User: The target is a NUDIX domain-containing protein from Hydrotalea.

Target sequence: MKKKIIAGGGLITNEDDAVLMIYRRGKWDLPKGKKEENETIEACALREITEETGLQNLLIEAEITVTVHEYIDPFSGEAIEKHTHWFKMQAGKKEKLVPQSIEDIVEVKWIERNELNTYVKETYPTLIEVFQKAGYLN

Starting minibinder: MARPRDDDDEDGDPRYELYRILRRMARRLPPPSELSADEARRLGRERLEEGAALLREHGMADALPEAERIFDAMLAERARRARQ

Structure prediction before any mutation:
């Protein structure tokens, strides 16, 4: 059987309907991270976003979807099935953004709705599903 | 390439596992406001030693020379955010 790993992330918008994205190692991405024991998946998503972006005042509106993908653990050789729970969230545009540069996040940016497709073309394939189901991609 | 396709730059990346382990150790410390300087140094060293043991268990012994520097940077950032 494949080992399951659970992660949580967010599609975060502000008062102008801009979407928060992070830039790491040549790709635009949504903030996310793996769940730890003794936390809910909602708490995981909030924690990871705060750690990666510096945002503190986040409001979860709804779960968008769960994406599933597989990879091989390079240390154990085991097949991993990663389930990422994606939440729609709101934050204030005036809040200070602090990229987690220790972990190679070079930029955290509010992407205006009319520019979003340009950034999504340079993101990971699984994120296209998230944007589509949230109504942010044709 | 014949290897499985990654849809995420964190999957199978030892650097992200390094950061994840060290962040876990940092989270197991009491809030910075609750610690004297001596307590912070002692508890921080204990968490780092626990993290180093986990790194060895995960086959990441080659990261050990950097782990202290990275962990100290994480603790400094944690303290800065707590003051804001």
């Amino acid at each position: 059987m494949k080992k399951k790993i659970i992660a949580g992330g967010g599609l975060i918008t502000n008062e102008d309907d801009a979407v928060l994205m992070i830039y790491r190692r040549g790709k635009w991405d949504l903030p996310k991270g793996k769940k730890e024991e003794n936390e809910t998946i909602e708490a995981c998503a909030l924690r990871e976003i705060t750690e990666e972006t510096g945002l503190q005042n986040l409001l979860i509106e709804a779960e968008i979807t769960v994406t599933v993908h597989e990879y091989i653990d390079p240390f154990s050789g085991e097949a991993i099935e990663k389930h990422t729970h994606w939440f729609k969230m709101q934050a204030g545009k005036k809040e200070k953004l602090v990229p987690q540069s220790i972990e190679d996040i070079v930029e955290v940016k509010w992407i205006e709705r009319n520019e979003l497709n340009t950034y999504v073309k340079e993101t990971y394939p699984t994120l296209i599903e998230v944007f589509q189901k949230a109504g942010y991609l044709n | 390439m014949a290897r499985p396709r990654d849809d995420d730059d964190e999957d199978g990346d030892p650097r992200y596992e390094l950061y994840r382990i060290l962040r876990r150790m940092a989270r197991r410390l009491p809030p910075p406001s609750e610690l004297s300087a001596d307590e912070a140094r002692r508890l921080g060293r204990e968490r780092l030693e626990e993290g180093a043991a986990l790194l060895r268990e995960h086959g990441m012994a080659d990261a050990l020379p950097e782990a202290e520097r990275i962990f100290d940077a994480m603790l400094a950032e944690r303290a800065r955010r707590a003051r804001q």

The structures and all changes in binding here come from prediction, not measurement.

What does the replacement H58R do in the binder's second helix?

Reply: The design is expected to be a stronger binder and becomes the reference. His58 only grazes the target's Phe75, whereas arginine rests against that ring and forms a salt bridge with the target's Asp73. Its length and charge probably both help.

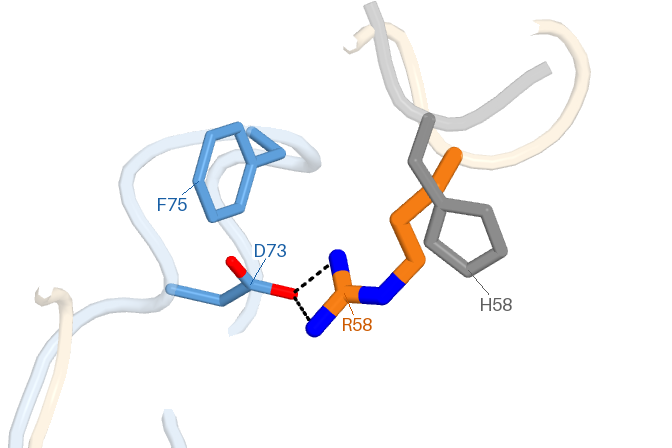
H58R near the target's Asp73 and Phe75, with the old side chain gray, the new one orange and target residues blue. The close-ups each come from a single predicted structure, whose polar contacts are dashed; a bond that most other predictions lack is treated as absent in the text.

User: What about E10Q, in the binder's opening loop?

Reply: Computed binding holds about level, so Glu10 stays. Glutamate pairs with the target's Arg24 and Lys32 but also sits near its acidic Asp29 and Glu52. Glutamine hydrogen-bonds to the Lys32 backbone instead, and the lost attraction and repulsion may cancel.

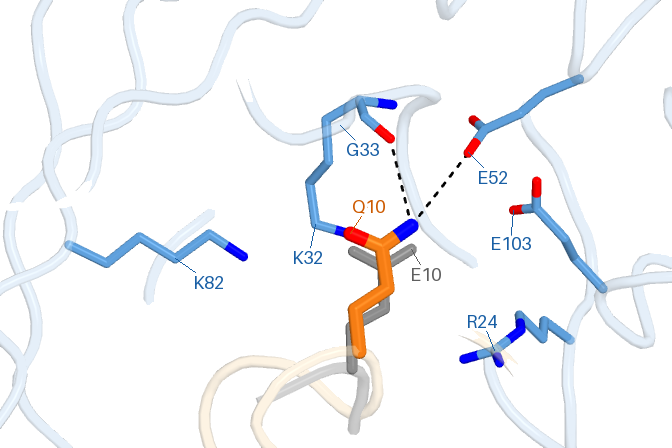
E10Q with the target's Arg24, Lys32 and Glu52.

User: And R27N, in the first helix?

Reply: Computed binding goes down. The binder's Arg27 bridges the target's Glu36 and Glu51 while lying against its Arg47. Asparagine manages only a hydrogen bond to Glu51, suggesting that this site favors a long, positive side chain.

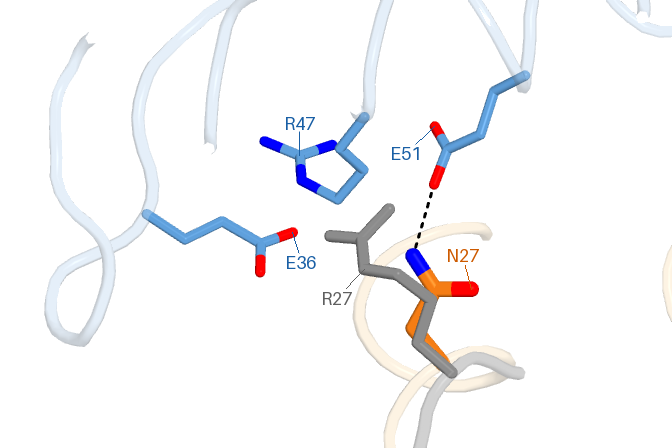
R27N with the target's Glu36, Arg47 and Glu51.

User: How does D13R fare?

Reply: It is expected to be a far weaker binder. The loop residue Asp13 forms a salt bridge with the target's Arg25, so arginine would plausibly turn attraction into repulsion. The variant has no reliable placement in which to check this.

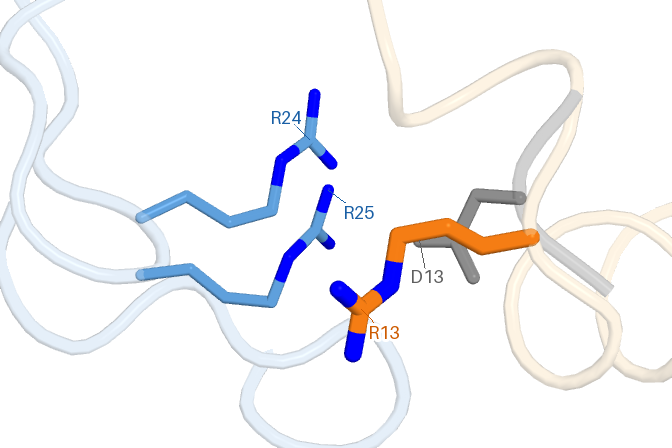
D13R beside the target's Arg24 and Arg25.

User: What happens with R20K, in the first helix?

Reply: Predicted binding falls. Arg20 lies along the target's Lys34 and pairs with its Glu36. Lysine turns to the target's Glu48, Glu52 and Glu103, and the binder's Arg24 also loses Glu36. Which partner the charge reaches seems to matter.

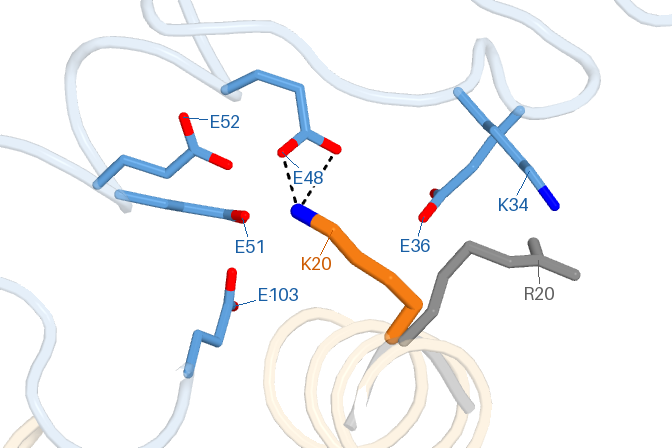
R20K among the target's Lys34, Glu36, Glu48, Glu52 and Glu103.

User: What does R5P do in the opening loop?

Reply: Computed binding hardly moves, and the reference stands. Arginine and proline both lean on the target's Tyr71, so this contact apparently needs no charge.

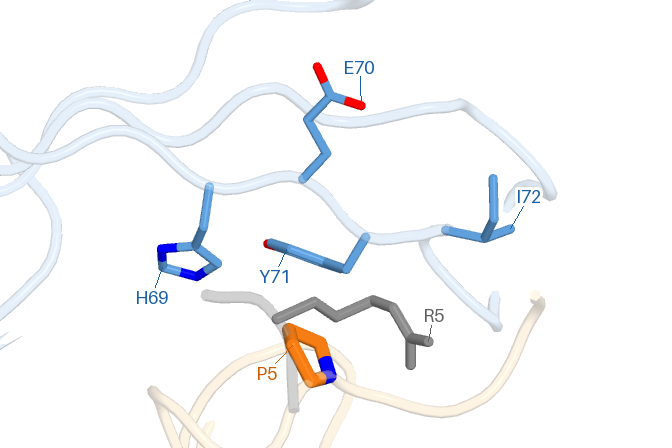
R5P beside the target's His69, Glu70 and Tyr71.

User: And R27E?

Reply: Computed binding drops steeply, and the model cannot place the binder with confidence. Glutamate would face the target's Glu36 and Glu51, likely repelling the residues that Arg27 attracts.

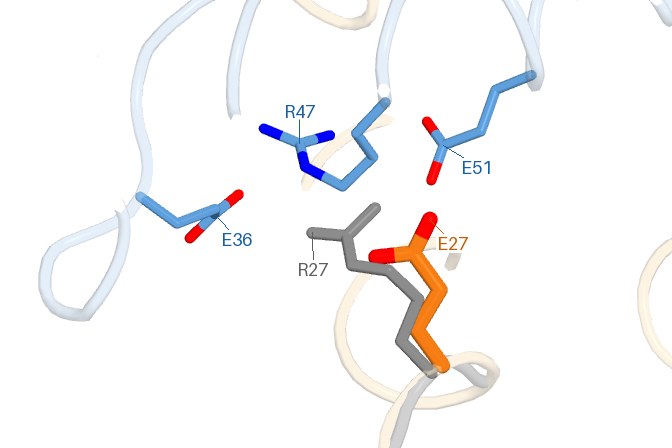
R27E laid onto the earlier pose, with the target's Glu36, Arg47 and Glu51.

User: What about E10Q, D11Q and E17F together?

Reply: This design is expected to bind much more weakly, and its position is uncertain. In the reference, the binder's Asp11 pairs with the target's Lys82 and hydrogen-bonds to its His69, while Glu17 pairs with the target's Lys34. E10Q alone changes little, which casts suspicion on the other replacements or the combined loss of negative charge.

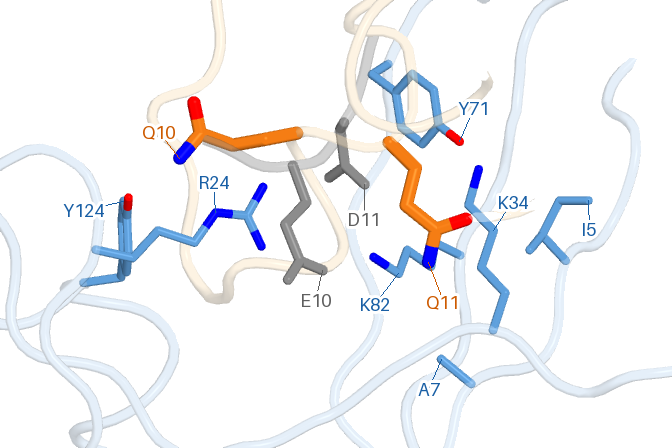
E10Q and D11Q laid onto the earlier pose, with the target's Arg24, Lys34, Tyr71 and Lys82.

User: How does Y16F do, in the first helix?

Reply: Predicted binding is essentially unchanged, so Tyr16 remains. Tyrosine lies against the target's Lys34, and phenylalanine against its Arg24 and Arg25. Either ring can rest on such long side chains, and the hydroxyl looks dispensable in this reference.

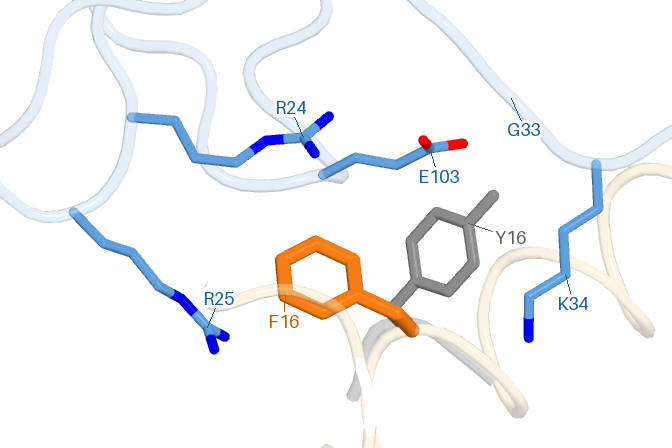
Y16F with the target's Arg24, Arg25 and Lys34.

User: And E17A, next along that helix?

Reply: A weaker binder is expected. Alanine still touches the target's Phe75 but cannot pair with its Lys34. The binder's Asp8 also loses salt bridges to the target's Lys32 and Lys82, so the cost may extend into the loop.

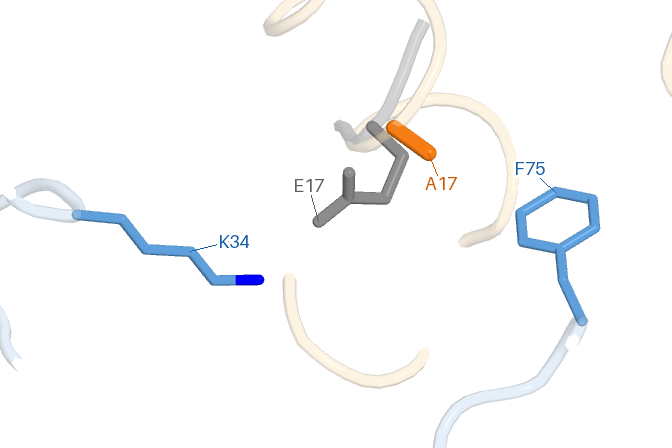
E17A with the target's Lys34 and Phe75.

User: What comes of R27Q, R58E and M60E?

Reply: Computed binding goes down sharply, with no dependable model of the complex. Gln27 lacks the charge that suits the target's Glu36 and Glu51, Glu58 could repel its Asp73, and Glu60 puts a charge where methionine meets its Phe75. Any of these could contribute.

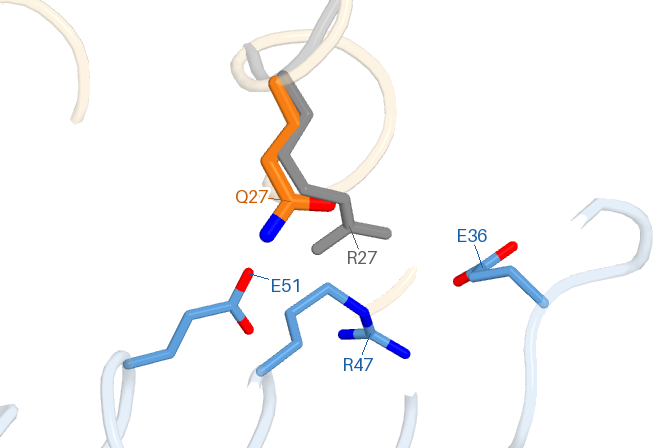
R27Q laid onto the earlier pose, with the target's Glu36, Arg47 and Glu51.

User: And E10D, D11E and R58W?

Reply: The design is expected to be a much weaker binder, and how it would sit is unclear. The loop keeps its charges, but a longer residue 11 may fit poorly among the target's His69, Tyr71 and Lys82. Tryptophan also cannot form Arg58's salt bridge to the target's Asp73. These effects cannot be separated.

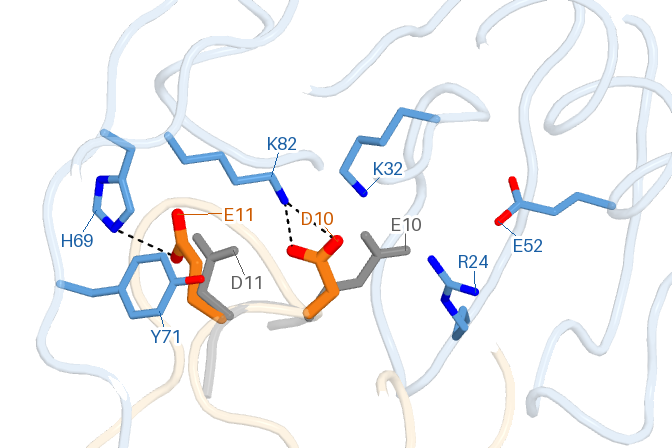
D11E and E10D with the target's Arg24, Lys32, His69, Tyr71 and Lys82.

User: What about D7P and E10I in the loop, with A63M in the third helix?

Reply: Computed binding goes up greatly, and the new reference carries all three. Pro7 gives up aspartate's contact with the target's Thr126. Ile10 trades glutamate's mixed charge interactions for a light touch on the target's Arg24, Arg25 and Tyr124. Neither Ala63 nor Met63 makes lasting contact.

Elsewhere, the binder's Pro14 meets the target's Pro74, and its Tyr16 settles against the target's Arg25 and hydrogen-bonds to Asp104. A reshaped loop may seat the first helix better, though no single replacement can be credited.

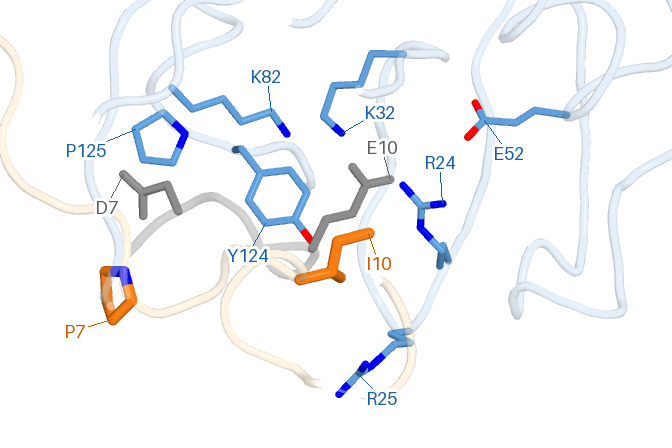
E10I and D7P with the target's Arg24, Arg25, Lys32 and Tyr124.

User: How do R5A, R20E and A73M fare together?

Reply: Predicted binding goes down. Ala5 loses a faint contact, while Met73 sits more fully against the target's Ile102. Glu20 gives up the salt bridge to the target's Glu36 and lands near its Glu48. The binder shifts, and its Tyr16 loses the target's Arg25 and Asp104. The charge reversal is a plausible cause but is not isolated.

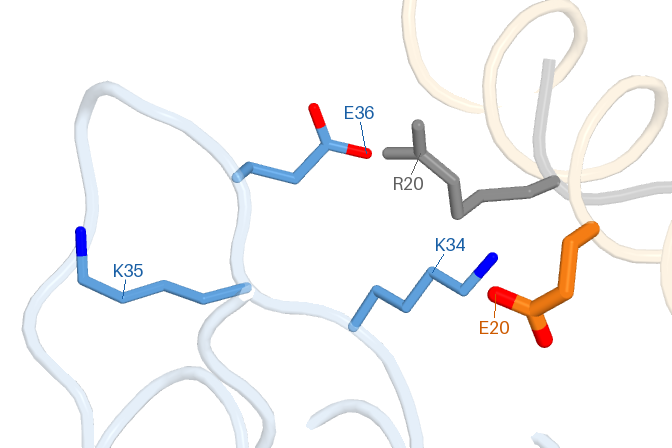
R20E with the target's Lys34, Lys35 and Glu36.

User: What does R20K alone do in this reference?

Reply: A far weaker binder is expected. Lysine again leaves the target's Glu36, this time for Glu48 and Glu103, and the newly gained contacts of the binder's Pro14 and Tyr16 disappear. Arginine's longer reach and flat, charged tip may hold this helix in place.

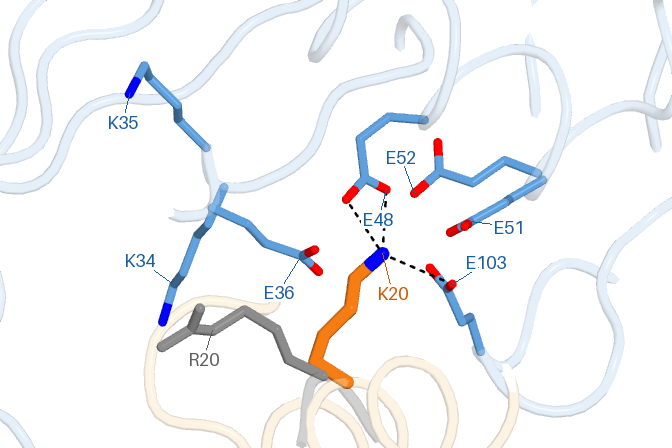
R20K with the target's Lys34, Glu36, Glu48 and Glu103.

User: And R5M, D13I and R81Q?

Reply: Computed binding falls a long way. Ile13 touches the target's Arg25 but cannot form aspartate's salt bridge. Met5 and Gln81 lose the arginines' light contacts, near the target's Tyr71 and Glu51 respectively. The binder's Arg20 also parts from the target's Glu36. Losing Asp13 fits the D13R result, although the other replacements may share the blame.

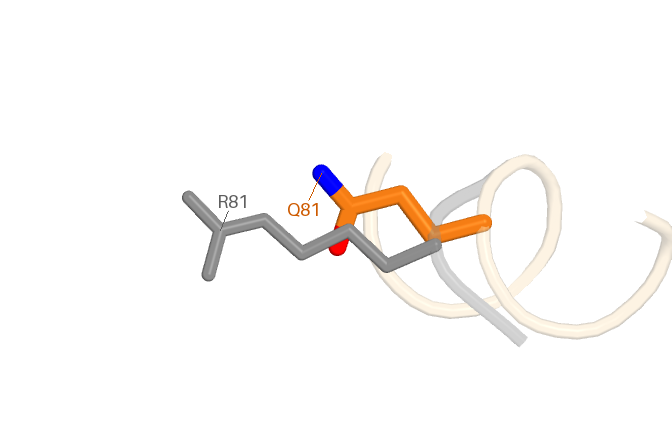
R81Q, with the old binder laid onto the new pose and no target residue close enough to draw.

User: What about M25Q, in the first helix?

Reply: It is expected to be a stronger binder and becomes the reference. Neither side chain makes lasting contact with the target. The binder's Arg20 gains a hydrogen bond to the backbone of the target's Lys35, but the contacts do not show how the replacement brings this about.

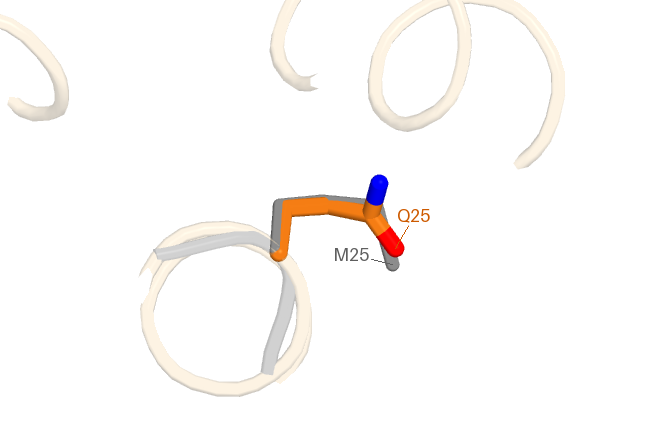
M25Q, with no target residue close enough to draw.

User: Which design comes out best overall?

Reply: That one, carrying D7P, E10I, M25Q, H58R and A63M. It is predicted to bind far more strongly than the start, with a confidently modelled interface.

Final sequence: MARPRDPDDIDGDPRYELYRILRRQARRLPPPSELSADEARRLGRERLEEGAALLRERGMADMLPEAERIFDAMLAERARRARQ

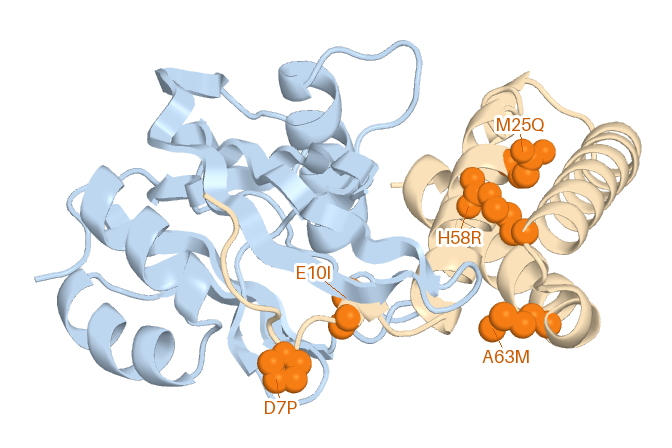
The final complex, with the target pale blue, the binder pale orange and side chains that differ from the start as orange spheres.

User: What does this target want from a binder?

Reply: The predictions favor arginines at binder positions 20 and 27, reaching the target's Glu36 and, from 27, Glu51. They favor acidic residues at 13, facing the target's Arg25, and at 17, near its Lys34 and Phe75. Asp11, by the target's His69 and Lys82, looks worth keeping, though it is never changed alone.

An aromatic ring suits binder position 16, and position 10 needs no charge. Arginine is favored over histidine at 58, although its contacts do not persist in the final model. The binder's Pro14 and Met60 cover the target's Phe75, and its Ala73 and Met74 meet the target's Ile102, suggesting that these positions should stay nonpolar.

The predictions argue against reversing the charge at 13 or 27, putting asparagine at 27 or alanine at 17, and treating lysine as a substitute for Arg20.